Interviewer: The target is small ribosomal subunit protein uS5 from Similichlamydia: MSKDKEKGGVQERVLFVGRCSKVVKGGRRFSFFAVVVAGNGDGKVGFAMSKANELSDCIRRGGELAKRNLIEFEREGGTVPHTVRVRWDGTVVMIKPARPGTGLIAGSCVRNILELAGIRDAVAKLYGSNNKSNQVHATFRALKRFRNRRELMQLRKTG

The starting minibinder is: DEEETEYYANQDMRASPRRIRNLKRIIRELEEDIEFYKDTDPDYVRVARQLLRFFEKLLREAEAQ

A model of the two together, with the target as the first chain:
């Protein structure tokens, strides 16, 4: 039996599961949908959305794809370097830094992503649509917006 | 083809009373759907049973923490 923990790096978490329905002649057909997040706990995190006729296949494939789609983002210790506020379709995410010991004050979706990304202290809020896909997309867009001090100093020099 | 997706919100990493209540609610709703549709919509029941098993596993894990 092989152990997924041999490299000690990337953990995955099923963030949402669901069923899909599709109108066809004669009624409806159902399948599964899953949103899986993967992260190394150290600044790399990714997600995938998968569909399959069996839930176990859906989750397995989602996990495999999420691990291939990790992004890097800027952190400052156990928190984020500054506040960001981003929109994805009808959903807005705001993420802001917090002092050590604050913990993650966030809704379940954002909290799970930040935990796998290695953030221990932050405050986040979701506004607008309850669409789960949009919530995940908005959160990842927010992560891509973080800049560190070196990057900010470099932008001043070039611009 | 028109497609609709219905999500079941699933996990907080920590076992909390709120998480356990939410899991129990989801399980109860799935059990009710299975009973209601068992003779009329077998494809839905197939999907509901797999979701039920998944959330029952999550509940067992949460209660074991």
């Amino acid at each position: 039996m092989s152990k997924d923990k041999e490299k000690g790096g990337v953990q995955e978490r099923v963030l949402f599961v669901g069923r899909c329905s599709k109108v066809v002649k004669g009624g409806r057909r159902f399948s599964f949908f899953a949103v899986v997040v993967a992260g190394n706990g150290d600044g790399k995190v990714g997600f995938a959305m998968s569909k399959a006729n069996e839930l176990s296949d859906c989750i397995r494939r989602g996990g495999e794809l999420a691990k291939r789609n990790l992004i890097e983002f800027e952190r400052e210790g156990g928190t984020v370097p500054h506040t960001v506020r981003v929109r994805w379709d009808g959903t807005v995410v705001m993420i802001k830094p917090a002092r050590p010991g604050t913990g993650l004050i966030a809704g379940s979706c954002v909290r799970n992503i930040l935990e796998l990304a290695g953030i221990r202290d932050a405050v986040a809020k979701l506004y607008g649509s309850n669409n789960k896909s949009n919530q995940v997309h908005a959160t990842f867009r927010a992560l891509k917006r973080f800049r560190n001090r070196r990057e900010l100093m470099q932008l001043r020099k070039t611009g | 083809d028109e497609e609709e997706t219905e999500y079941y919100a699933n996990q907080d990493m920590r076992a909390s009373p709120r998480r356990i209540r939410n899991l129990k609610r989801i399980i109860r709703e799935l059990e009710e759907d299975i009973e209601f549709y068992k003779d009329t919509d077998p494809d839905y029941v197939r999907v509901a049973r797999q979701l039920l098993r998944f959330f029952e596993k999550l509940l067992r894990e949460a209660e074991a923490q």

Designer: All structures and changes in binding here come from computation, not measurement.

Interviewer: What happens with R46->F/Q50->V in the binder's second helix?

Designer: The candidate scores far below the starting design, our initial template. R46 hydrogen-bonds to the target backbone at F30 and N53, and Q50 to target E54 and the L55 backbone. Neither hydrophobic replacement can supply those bonds, which may explain why no reliable binding arrangement emerges.

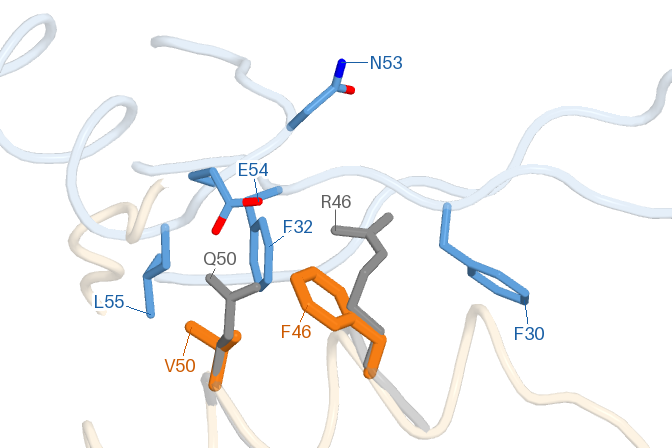
R46->F/Q50->V overlaid on the template, with old side chains gray, new ones orange, and target F30, F32, N53, E54 and L55 blue. In every panel, a dashed line is a polar contact in that particular model; the text counts only contacts that most of the models share.

Interviewer: And Q50->V paired with Y7->I in the binder's strand?

Designer: It underperforms badly in silico. Binder Y7 gives up the ring lying against target F33, position 50 again loses its amide, and the placement is uncertain. Q50->V is a shared suspect, though never isolated.

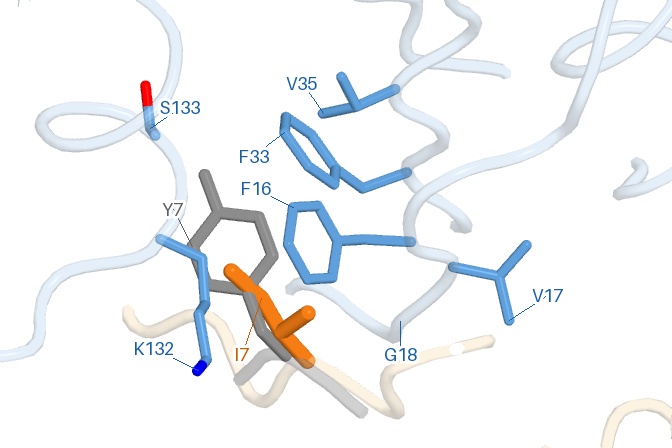
Y7->I, with target F16, V17, F33 and K132.

Interviewer: What about Y7->F/F54->L?

Designer: The modelled interface deteriorates sharply. Position 7 stays aromatic, but binder F54 covers target V17, L55 and I59, a hydrophobic patch that leucine may fill less well. No dependable structure is available to check that.

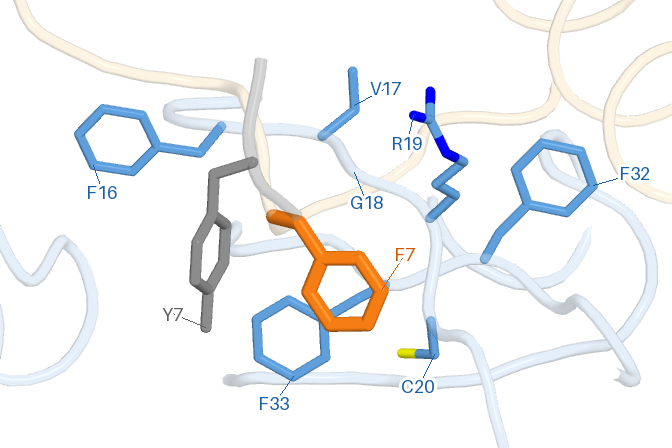
Y7->F overlaid on the template, with target R19, C20 and F33.

Interviewer: How does Y8->F/L51->D fare?

Designer: It is expected to be a much weaker binder, with no clear docking position. Binder Y8 loses the hydroxyl that bonds to target R19. Aspartate also puts a charge where L51 meets target F32, and burying charge is usually costly.

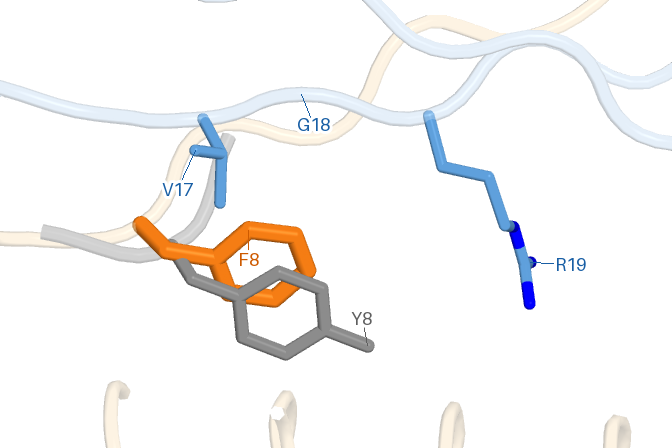
Y8->F, with target V17, G18 and R19.

Interviewer: And Y8->F/N10->G?

Designer: This outperforms the template in silico and takes its place. The binder strand slips by one residue, so Y7 takes over backbone pairing with target V17, while F8 settles against target L15, F16 and S108. N10's side-chain bond to target V14 gives way to backbone bonds from G10 to V14 and L15. Glycine's flexibility may permit this alignment.

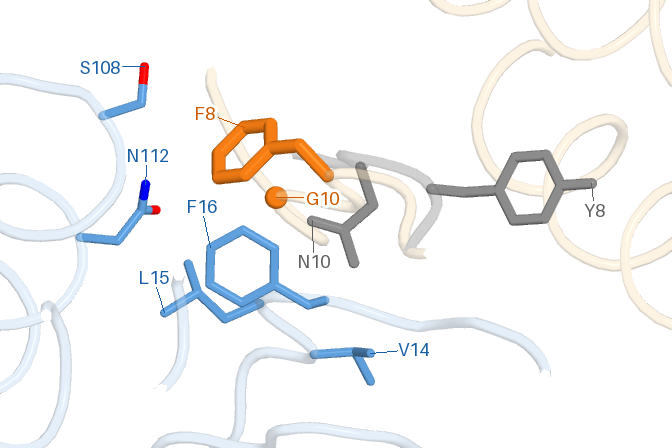
Y8->F/N10->G, with the old binder overlaid on the new pose near target V14, L15, F16 and S108.

Interviewer: From there, what does T5->D/Y7->H do?

Designer: It scores far below the template and cannot be placed reliably. Binder T5 and Y7 pair with the target's strand, and both side chains hydrogen-bond to target R19. Aspartate is a poor strand former, so it may disturb that pairing.

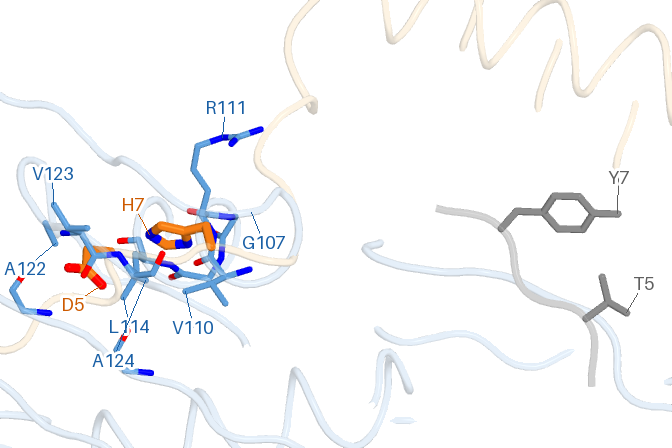
T5->D/Y7->H overlaid on the template, with target M94, K96, R111 and N112.

Interviewer: What comes of E6->M/D12->E?

Designer: The modelled interface deteriorates greatly. In the template, E6 rests against target F33 and K132, while D12 has no lasting partner. The candidate's position is unresolved, and these contacts don't explain the drop.

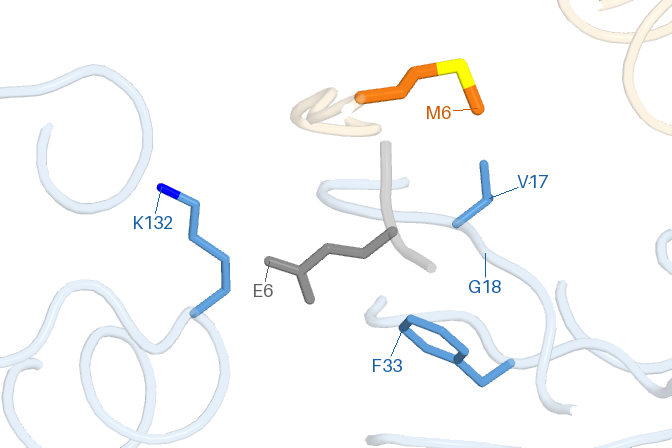
E6->M overlaid on the template, with target F33 and K132.

Interviewer: How about G10->K/F55->M?

Designer: A far weaker binder is expected, without a trustworthy bound structure. Lysine may resist the backbone shape that lets G10 bond to target V14 and L15, and methionine removes the ring touching target V17. Either could be responsible.

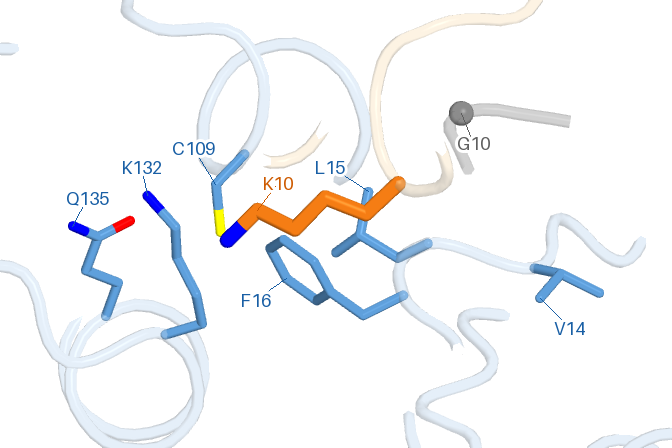
G10->K overlaid on the template, with target V14, L15 and F16.

Interviewer: And E4->Y/L51->D?

Designer: It underperforms heavily in silico, again with uncertain docking. Tyrosine cannot keep binder E4's salt bridge to target K51. This is also another steep drop involving L51->D, suggesting that target F32 needs a nonpolar neighbour.

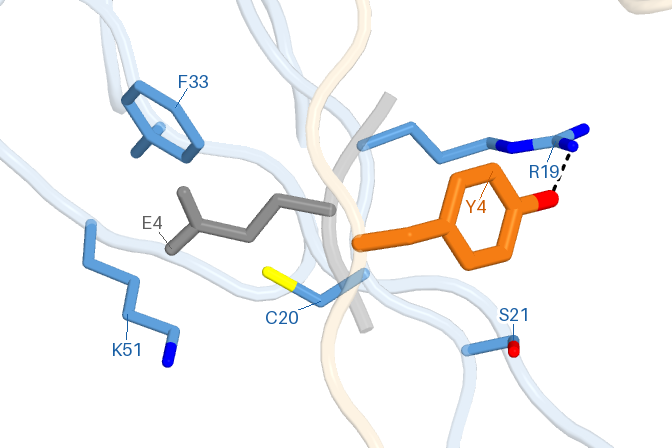
E4->Y, with target C20, F33 and K51.

Interviewer: What about F8->Y/G10->N/D43->E/Y44->E?

Designer: It scores about level with the template, which stays. Binder Y8 bonds to the target backbone at S108 and C109, and N10 reaches target N112 while still pairing with L15, so glycine is not indispensable. E43 stays against target F30, and E44 forms a salt bridge with target R19. However, binder T5 and Y7 lose their side-chain bonds to R19, perhaps cancelling the gains.

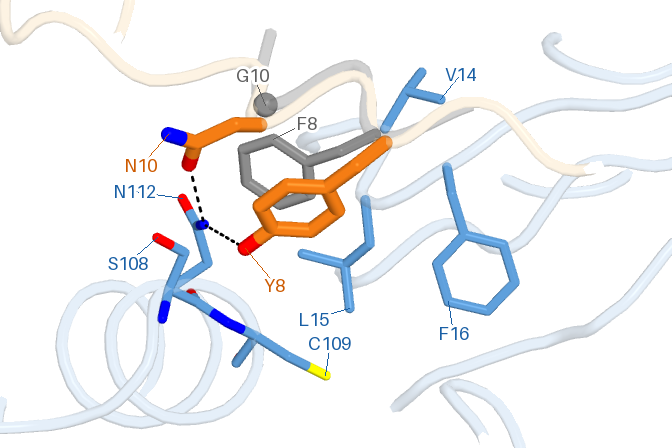
F8->Y/G10->N, with target L15, S108, C109 and N112.

Interviewer: What does E6->M/R14->N give?

Designer: The modelled interface improves, making this the template. M6 keeps the contacts with target F33 and K132 and adds F16, plausibly because a nonpolar chain suits those rings. Binder position 14 has no steady contact before or after. Since E6->M fares so differently beside D12->E, the accompanying replacement matters in a way the contacts don't reveal.

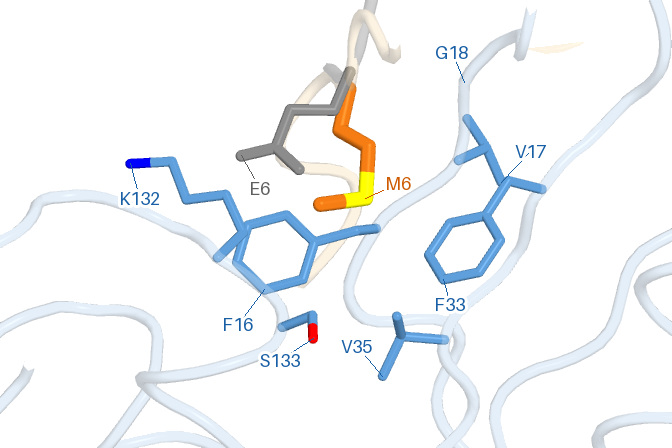
E6->M, with target F16, F33 and K132.

Interviewer: And Y44->R/A48->D in the second helix?

Designer: That scores above the template, and both replacements carry forward. Where A48 had no stable partner, D48 forms a salt bridge with target R19, as does D33 from the binder's first helix. R44 lies against target R19 and F30 as tyrosine did. It brings positive charges close together, which the acids may offset.

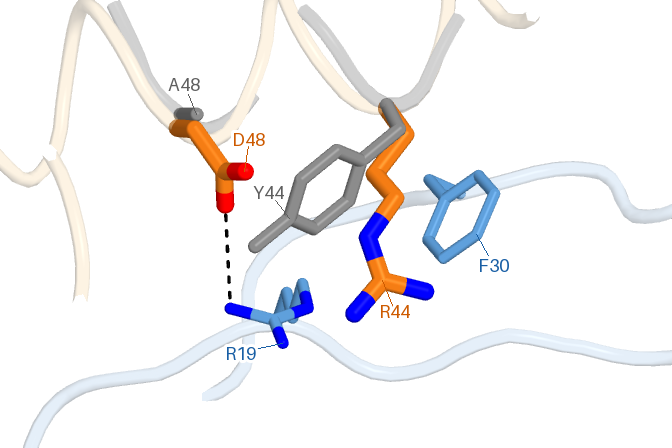
Y44->R/A48->D, with target R19 and F30.

Interviewer: How does A9->R/D43->Y do?

Designer: It is expected to be a much weaker binder. A9 touches target V14 and pairs with the L15 backbone; R9 loses both, meeting target S108 and approaching the positive K132. Y43 touches target R29 and F30 but lacks D43's bond to the F30 backbone. Lost hydrogen bonds and repulsion probably outweigh the added packing.

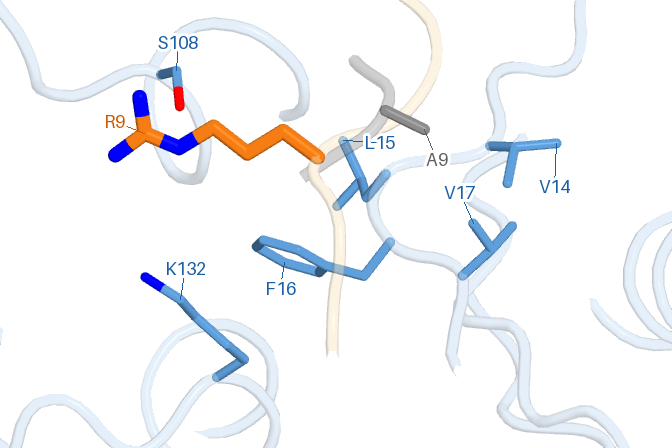
A9->R, with target V14, L15, S108 and K132.

Interviewer: What about E3->D/E4->N in the binder's opening loop?

Designer: The modelled interface holds roughly steady, so the template is retained. D3 keeps the salt bridge to target R28 and gains contact with F30, but loses backbone pairing with S21. N4 stays beside target C20 and bonds to the S21 backbone. Binder D1 and E2 let go of target V23, K22 and K51, while E2 picks up R19. It looks like an even trade.

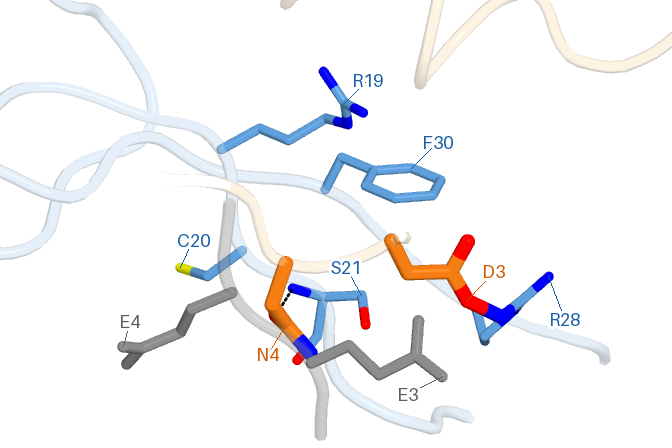
E3->D/E4->N, with the old binder overlaid on the new pose near target C20, S21, R28 and F30.

Interviewer: And Y7->F/L51->F?

Designer: This candidate underperforms in silico. F7 still pairs with target V17 but has no hydroxyl for R19. F51 keeps leucine's contacts with target V17, G18, F32 and L55, and extends to R19. The missing bond or crowding by the larger ring could account for the decline.

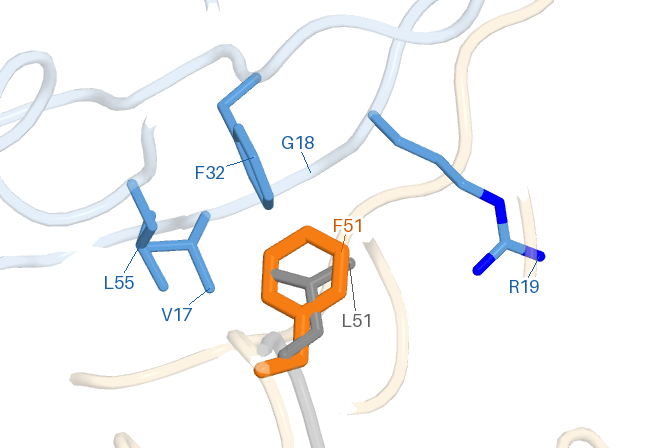
L51->F, with target V17, G18, R19, F32 and L55.

Interviewer: What happens with E3->D/E4->N/M6->L/M13->S?

Designer: It scores above the template and succeeds it. The opening loop rearranges as before, with N4 also bonding to the side chain of target S21. In the outgoing template, M6 touches only target F33 and K132; L6 reaches F16 and V17 too. Binder position 13 merely grazes target R111 either way. Because E3->D/E4->N alone makes little difference, the gain seems to need M6->L or M13->S, and leucine's broader packing is a plausible contributor.

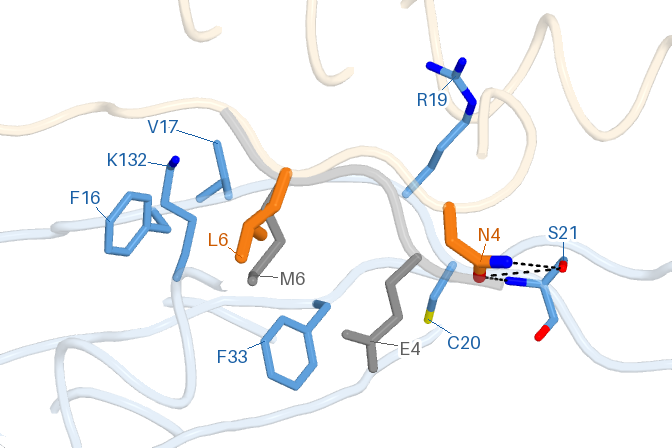
M6->L/E4->N, with target F16, V17, C20, S21, F33 and K132.

Interviewer: Which design is best overall?

Designer: That last candidate, which is expected to be a far stronger binder than the start and has a confidently modelled interface. It carries E3->D/E4->N/E6->L/Y8->F/N10->G/M13->S/R14->N/Y44->R/A48->D.

Its sequence is: DEDNTLYFAGQDSNASPRRIRNLKRIIRELEEDIEFYKDTDPDRVRVDRQLLRFFEKLLREAEAQ

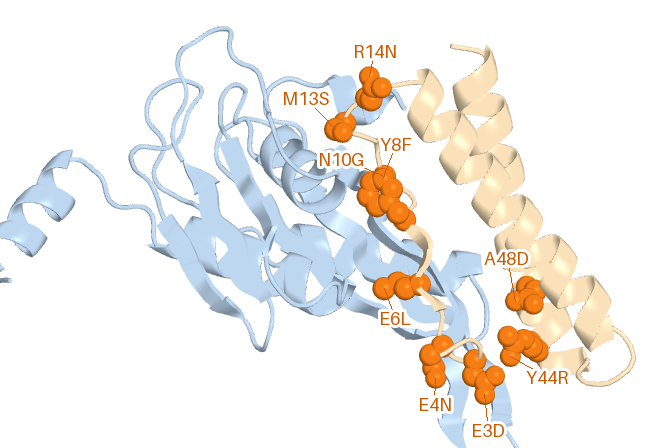
The final complex, with the target pale blue, the binder pale orange and side chains that differ from the start as orange spheres.

Interviewer: So what does this target want from a binder?

Designer: The predictions favor a strand and adjoining loop whose backbone, at binder positions 5, 7, 9 and 10, pairs with target R19, V17 and L15. Leucine at 6 and an aromatic ring at 8 suit the surface around target F16, alongside a small residue at 9 and glycine, or in some settings asparagine, at 10. Target R19 is a hub, met by the binder's Y7 hydroxyl and acids at 33 and 48.

Along the second helix, they favor polar D43, R46 and Q50 bonding to exposed target backbone, with nonpolar V47, L51, F54 and F55 covering the patch around target V17, F32 and L55. They lean against charge at 51, valine at 50, long positive side chains at 9 or 10, and removing Y7's hydroxyl, though each caution comes from replacements made in combination.